Mutations in a minibinder against a bacterial Fe-S oxidoreductase

Target, a bacterial Fe-S oxidoreductase: MADSRPGPLHAVGAAIGALGRSASGPALRALTAPPVARAGHRFATRAARLWGRLLGGEEQQVGELTVISGLPTWAFGRGGTTIGATFLTRSALSPEILEHEDVHRRQWERYGLWFIPMYLAAGQDGLRNRFEIEADLVKGGYLPKPARRPGGRAAERAGGRPGEPPA

Starting binder: MSKREKLKLIAFFFYLFGNSEMGEAFFKLADDPNFTAEKVREFFEKYAPEKFGVTKEDFEKFEKLLKLIEGE

Nothing here was measured; all structures and binding effects were computational predictions.

Trial 1 made the binder mutations L9->E and F17->W in helix 1, G18->R in the following loop and K61->L in helix 4. The starting binder had no reliable pose, so its contacts were unknown. The mutant was predicted to underperform this parent sequence and was dropped. It also lacked a reliable pose, leaving the loss unexplained.

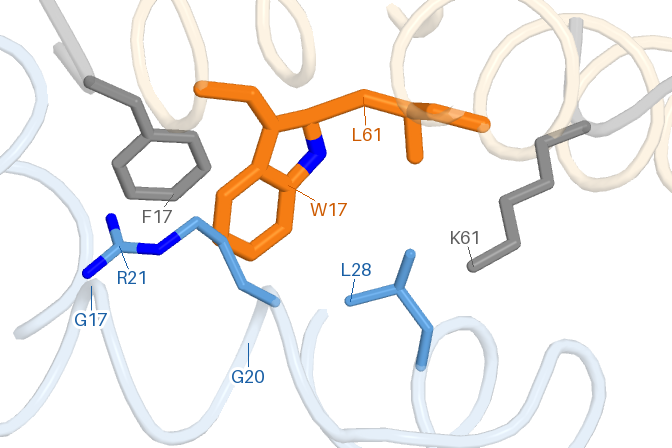
F17->W and K61->L (old side chains gray, new orange) with target G17, G20, R21 and L28 (blue), the old binder overlaid on the new pose. In every panel, a dashed line is a polar contact in that particular model; the text follows the consensus of the predictions, so the two can differ.

Trial 2 combined Y15->H and F17->V in helix 1, G18->Q in the loop and L65->Y in helix 4, again with no known contacts. These mutations were expected to weaken the complex and were discarded. No dependable pose emerged to show why.

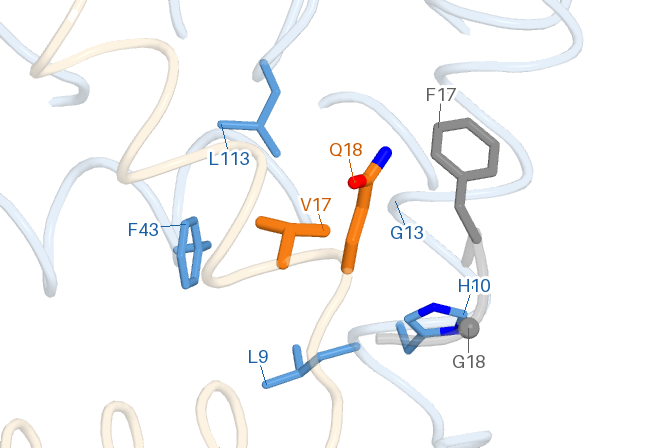
F17->V and G18->Q with target L9, H10 and F43, the old binder overlaid on the new pose.

Trial 3 made Y15->F alone, at a helix 1 position whose contacts were still unknown. Introducing it increased predicted affinity, and the mutant became the parent sequence. The binder now had a credible pose, with F15 grazing target H10. Removing the hydroxyl may have made this face of the helix easier to bury, although so light a contact explained little.

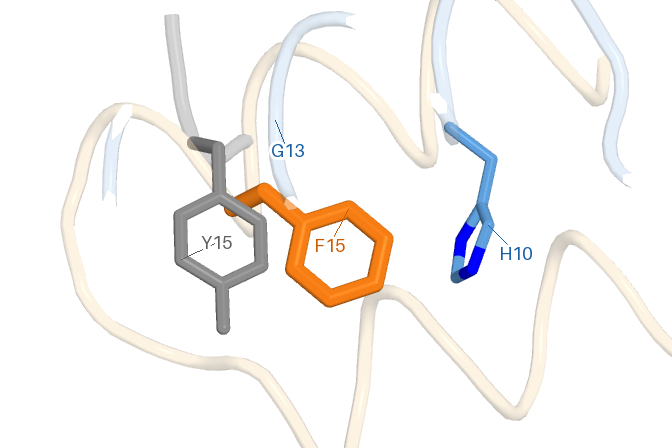
Y15->F with target H10 and G13.

Trial 4 made D58->H in helix 4. Binder D58 had rested against target P72 and T73, hydrogen-bonded with T73 and W74, and formed a salt bridge with R90. Predicted affinity was compromised, so D58 stayed. The mutant could not be placed reliably, probably because histidine lacked the negative charge that complemented target R90.

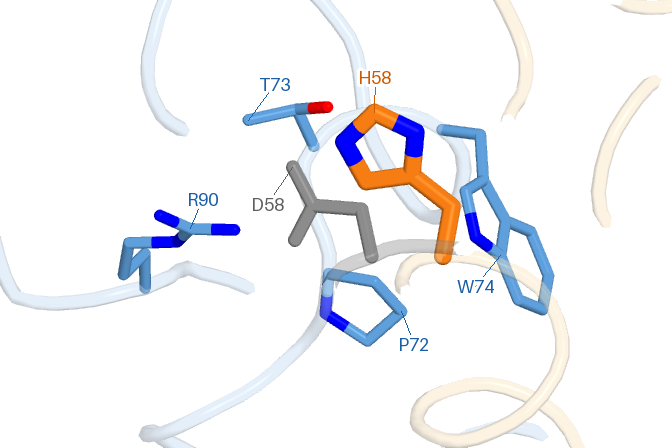
D58->H overlaid on the earlier pose, with target P72, T73, W74 and R90.

Trial 5 paired F14->Q and F15->N in helix 1. Binder F14 had lain against target W51 and W74, and F15 had brushed target H10. Following these mutations, the modelled complex was less stable, and neither was kept. The pose became uncertain; polar amides were presumably poor substitutes for rings on a face that met tryptophans.

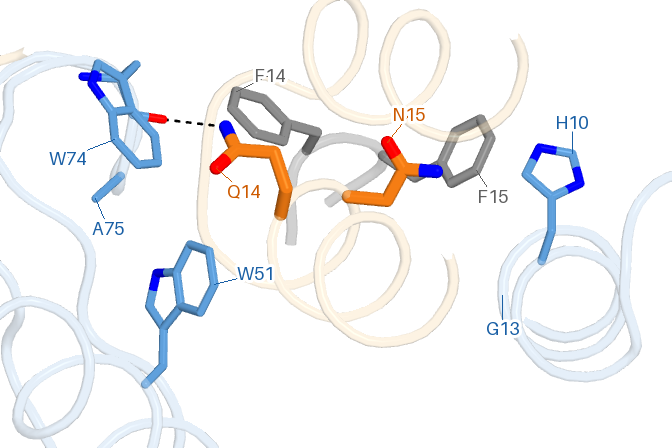
F14->Q and F15->N with target H10, W51 and W74.

Trial 6 made F12->V, F13->Y and L16->N in helix 1 and L65->A in helix 4. Binder F12 had grazed target L9, F13 had met target A47, A48 and W51, L16 target I83 and I116, and L65 target L55 and W74. The mutant was predicted to fall far short of the parent sequence and was dropped. It had no clear pose, plausibly because several nonpolar contacts became smaller or more polar at once.

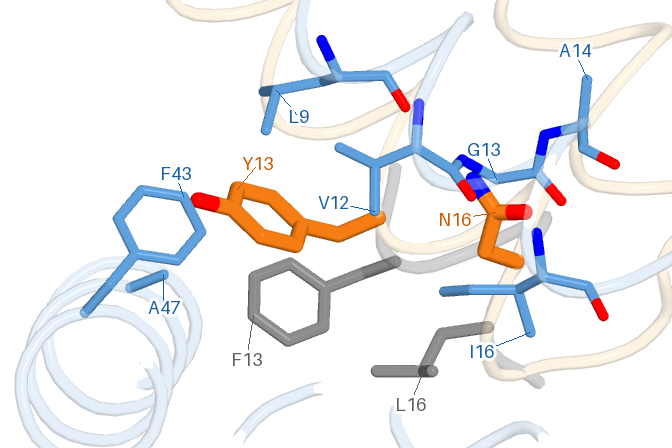
F13->Y and L16->N overlaid on the earlier pose, with target L9, F43 and A47.

Trial 7 made L16->V alone, changing the helix 1 leucine that had touched target I83 and I116. This was expected to weaken the complex, so L16 stayed. No trustworthy pose remained. Valine branches close to the backbone and suits helices poorly, which may have mattered more than its smaller size.

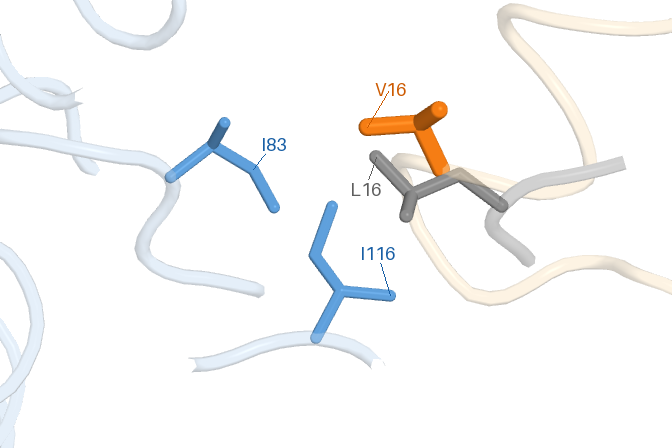
L16->V with target I83 and I116.

Trial 8 combined F15->Y and F17->Y in helix 1, F27->I in helix 2 and L65->N in helix 4. Binder F15 had brushed target H10, F17 had contacted target W51, A75, F76 and T81, F27 target L9, and L65 target L55 and W74. Introducing the set decreased predicted affinity, and it was discarded. The pose was unresolved, perhaps because polar groups had entered largely nonpolar contacts.

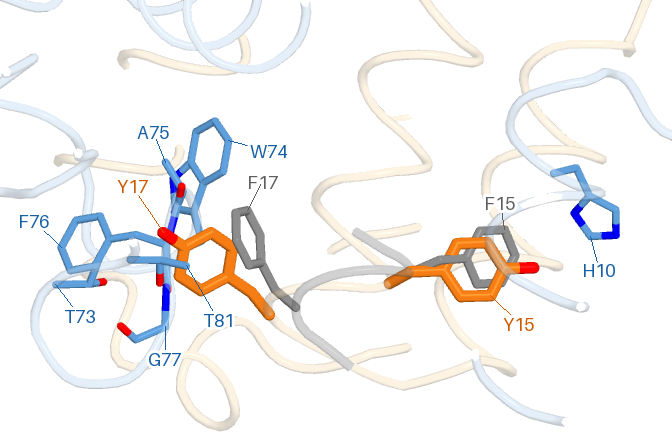
F17->Y and F15->Y overlaid on the earlier pose, with target H10, A75, F76 and T81.

Trial 9 made F13->W and F17->N in helix 1 and L65->H in helix 4. Binder F13 and F17 had both touched target W51 and nearby residues, while L65 had met target L55 and W74. Predicted affinity was severely compromised, and the parent sequence stood. With no reliable pose, crowding at position 13 and lost hydrophobic contact at 17 and 65 were only possible causes.

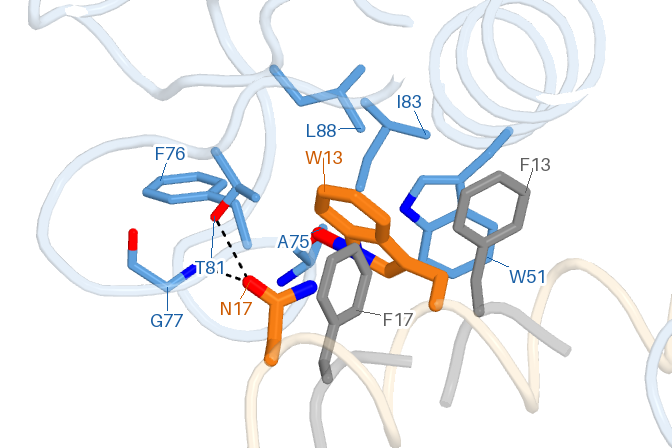
F13->W and F17->N with target W51, F76, I83 and L88.

Trial 10 made K6->E and I10->L in helix 1, G53->S in a loop and L65->Y in helix 4. Binder K6 had made no lasting contact, I10 had touched target W51, G53 had grazed target T73, and L65 had met target L55 and W74. Afterwards the modelled complex was less stable, and the set was dropped. The mutant's placement was too uncertain to suggest a cause.

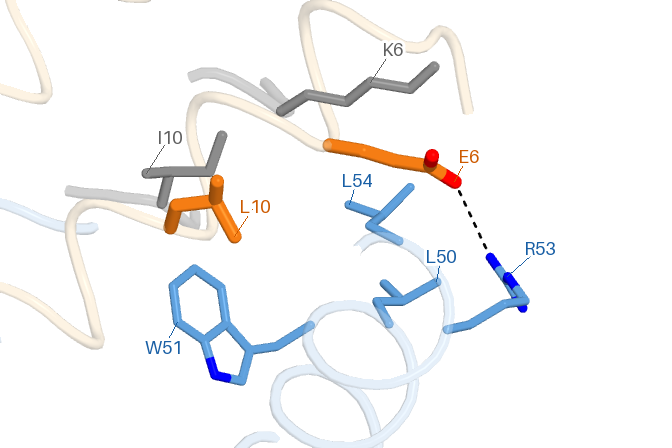
I10->L and K6->E with target L50, W51, R53 and L54.

Trial 11 combined S20->P and E24->D in helix 2, A37->L in helix 3 and F59->K in helix 4. None of the old residues had touched the target consistently. The mutant was predicted to outbind the parent sequence by a wide margin and replaced it.

In a shifted pose, binder P20 lay against target H10. Binder D24 nestled against target G7 through H10, hydrogen-bonding to the backbone of L9 and H10 and to the H10 side chain. Binder L37 and K59 made no steady contact. Elsewhere, binder G18 gained a backbone hydrogen bond with target G77, F27 reached target P8, F17 took over target A47 from F13, and L16 lost target I116. Aspartate is well suited to capping the exposed backbone amides at the start of a helix, making D24 a likely contributor, though it was not tested alone.

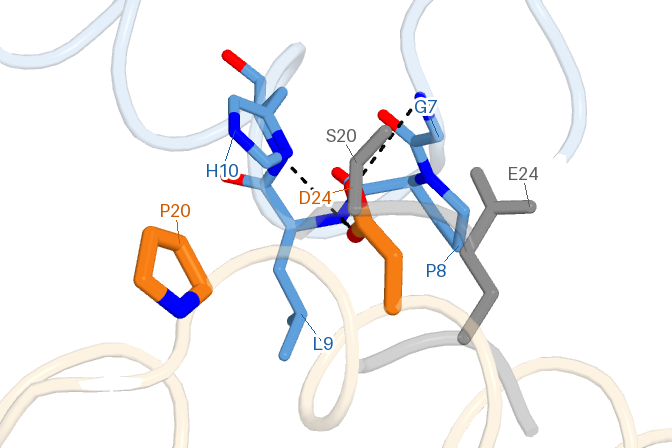
E24->D and S20->P with target G7, P8, L9 and H10.

Trial 12 made N19->S in the loop after helix 1, F44->W in helix 3 and D58->P in helix 4. Binder N19 had hydrogen-bonded to the target W74 backbone and touched A75 and F76, F44 had met target W74, and D58 had engaged target P72, T73, W74 and R90. The mutations were expected to weaken the complex greatly and were dropped. Binder S19 made a backbone bond with target W74, and W44 still touched that residue, but P58 retained only target P72, and binder F62 lost target W74. Losing the aspartate's hydrogen bonds and salt bridge was the likeliest cause.

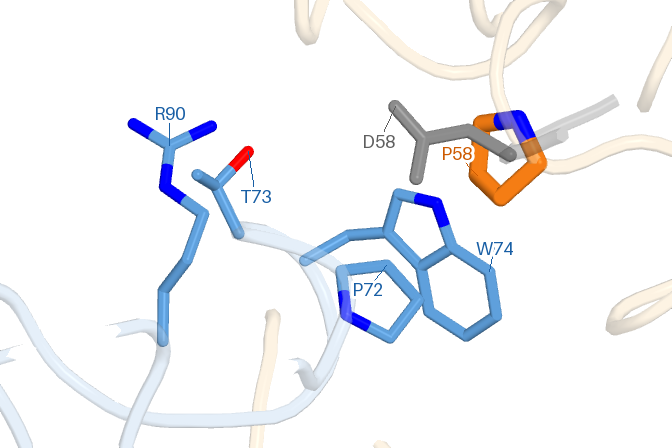
D58->P with target P72, T73, W74 and R90.

Trial 13 paired F13->A and F14->L in helix 1. Both rings had contacted target W51, and F14 also target W74. Introducing the pair increased predicted affinity, and both were carried forward. Binder A13 still touched target W51, L14 reached target A75 as well as both tryptophans, and N19 gained a backbone bond with target A75. Smaller nonpolar side chains may have fitted better around the bulky tryptophans.

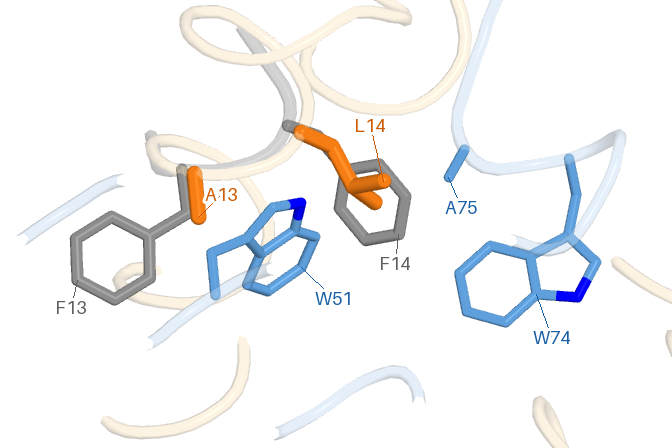
F14->L and F13->A with target W51, W74 and A75.

Trial 14 made I10->F in helix 1, G18->E in the loop, D24->L in helix 2 and L68->Y in helix 4. Binder I10 had touched target W51, G18 had bonded with target G77, D24 with target L9 and H10, and L68 had met target L54. Predicted affinity was heavily compromised, and the set was discarded. Binder F10 added target L54, but E18 traded its backbone bond for contact with target T81, and L24 and Y68 had no steady partners. Leucine's side chain cannot accept hydrogen bonds, which probably accounted for part of the loss.

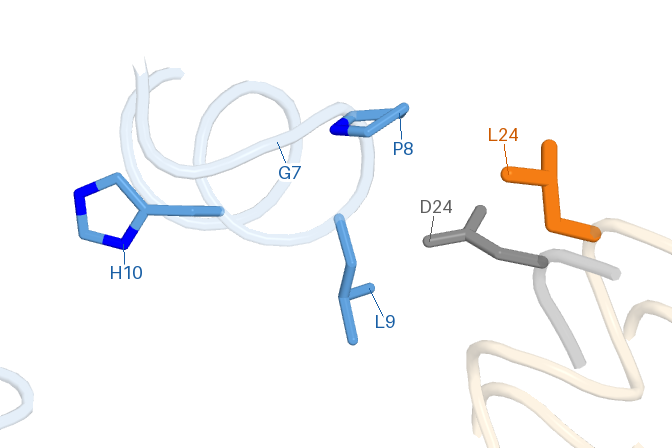
D24->L with target G7, P8, L9 and H10.

Trial 15 made E21->D in helix 2, F43->Y in helix 3 and G71->E in helix 4. Only E21 had reached the target, brushing its H10. Following these mutations, the modelled complex was about equally stable, so the parent sequence stayed. Binder D21 still only grazed target H10, and Y43 and E71 made no lasting contact, although M22 now touched target W74. The changes were probably too peripheral to matter here.

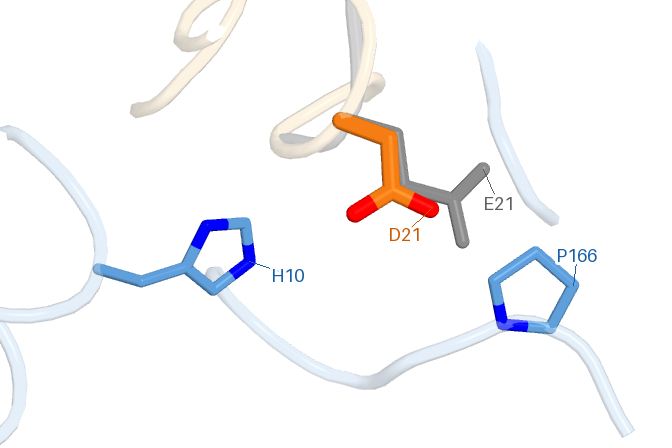
E21->D with target H10 and P166.

Trial 16 combined L16->A in helix 1, E21->D in helix 2 and P49->S in helix 3. Binder L16 had by now only skimmed target T81 and I83, E21 had brushed target H10, and P49 had no steady partner. The mutant was predicted to outbind the parent sequence and took its place. Binder A16 grazed target I83, D21 hydrogen-bonded to target H10, and S49 stayed off the interface. Binder Y47 gained target W74, while F52 lost target T73 and W74. Since E21->D had brought no evident gain in trial 15, small, helix-favoring A16 or the change at 49 may have helped the binder settle.

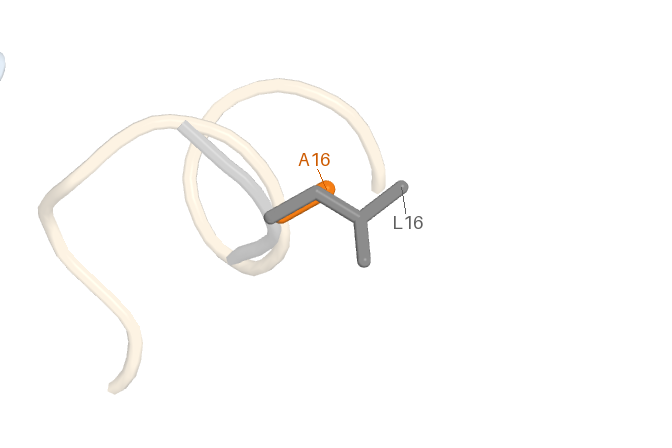
L16->A, with no target residue close enough to be drawn.

Trial 17 made F17->L in helix 1 and D58->E and L65->V in helix 4. Binder F17 had sat among target A47, A48, W51, I83 and L88, D58 had engaged target P72 through W74 and R90, and L65 had touched target W74. The set was expected to weaken the complex sharply and was dropped. Binder L17 gained backbone hydrogen bonds but lost target A47 and A48, E58 kept only the salt bridge, and V65 still met target W74. Leucine probably underfilled the pocket, while the longer glutamate apparently preserved charge without aspartate's fit.

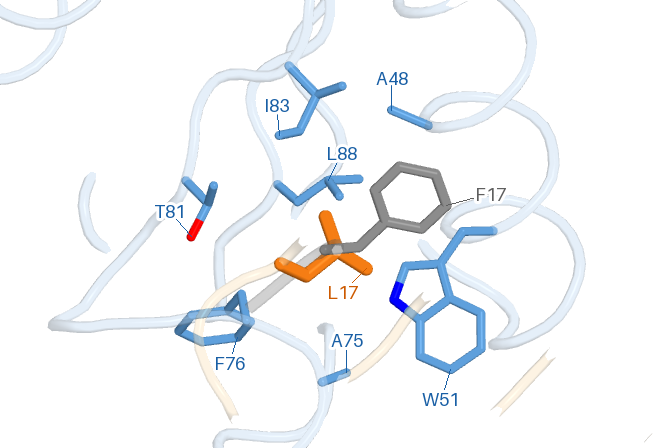
F17->L with target A48, W51, I83 and L88.

Trial 18 made F17->Y, G18->N and N19->F where helix 1 ran into the loop. Binder F17 had occupied its hydrophobic pocket, while G18 and N19 had hydrogen-bonded along the target backbone from W74 to G77. Introducing these mutations greatly decreased predicted affinity, and none was kept. No dependable pose remained; a buried hydroxyl and a distorted loop were both plausible causes.

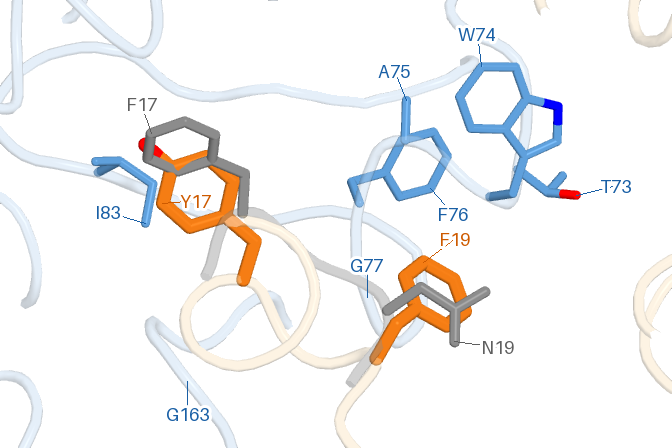
F17->Y and N19->F with target W74, A75, F76, G77 and I83.

Trial 19 made F12->L, L14->F and F15->H in helix 1 and P20->Y in helix 2. Binder F12 had grazed target L9, L14 had contacted target W51, W74 and A75, F15 had lain against target L9 and H10, and P20 had brushed target H10. Predicted affinity was severely compromised, and the parent sequence stood. Binder L12 lost contact, F14 and N19 lost target A75, H15 moved to target P8, and Y20 only skimmed target R5 and L120. Binder G18 also lost its bond with target G77, suggesting that the loop had been displaced.

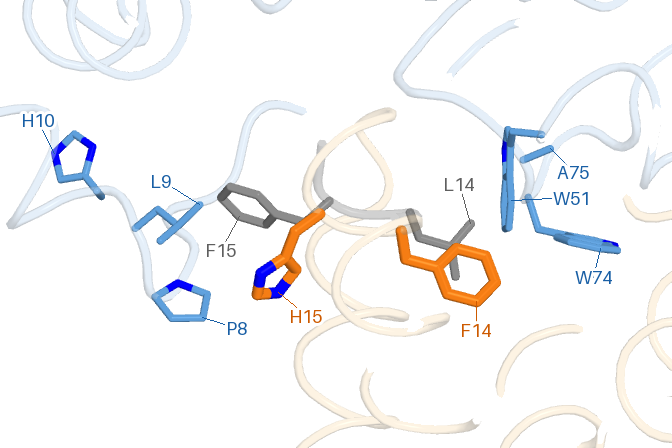
L14->F and F15->H with target P8, L9, H10, W51, W74 and A75.

The best design overall came from trial 16 and was predicted to bind far better than the start, with a confidently modelled interface. It carried F13->A, F14->L, Y15->F, L16->A, S20->P, E21->D, E24->D, A37->L, P49->S and F59->K.

Final binder: MSKREKLKLIAFALFAFGNPDMGDAFFKLADDPNFTLEKVREFFEKYASEKFGVTKEDKEKFEKLLKLIEGE

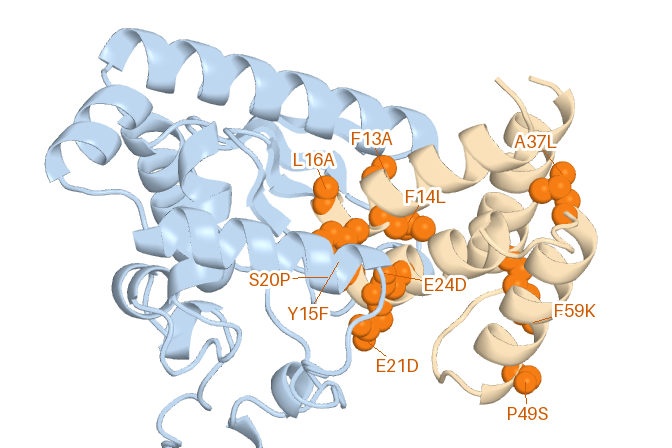
The final complex, with the target pale blue, the binder pale orange and side chains that differ from the start as orange spheres.

The predictions favored a nonpolar binder face around target W51 and W74, built from I10, A13, L14, F44, Y47, F62 and L65, with binder F17 in the pocket lined by target A47, A48, W51, I83 and L88. Phenylalanine was preferred at binder position 15, beside target L9 and H10. Short acidic side chains supplied the polar anchors: binder D24 at the start of the target helix bearing L9 and H10, and binder D58 against target T73, W74 and R90. Between them, binder G18 and N19 paired with the target backbone from W74 to G77.

The predictions disfavored replacing binder D58 and placing valine at 16. Mostly on the evidence of combined mutations, they also argued against large rings at 13 and 14, polar side chains at 14 and 15, leucine at 24, and every tested replacement of binder F17, G18, N19 or L65.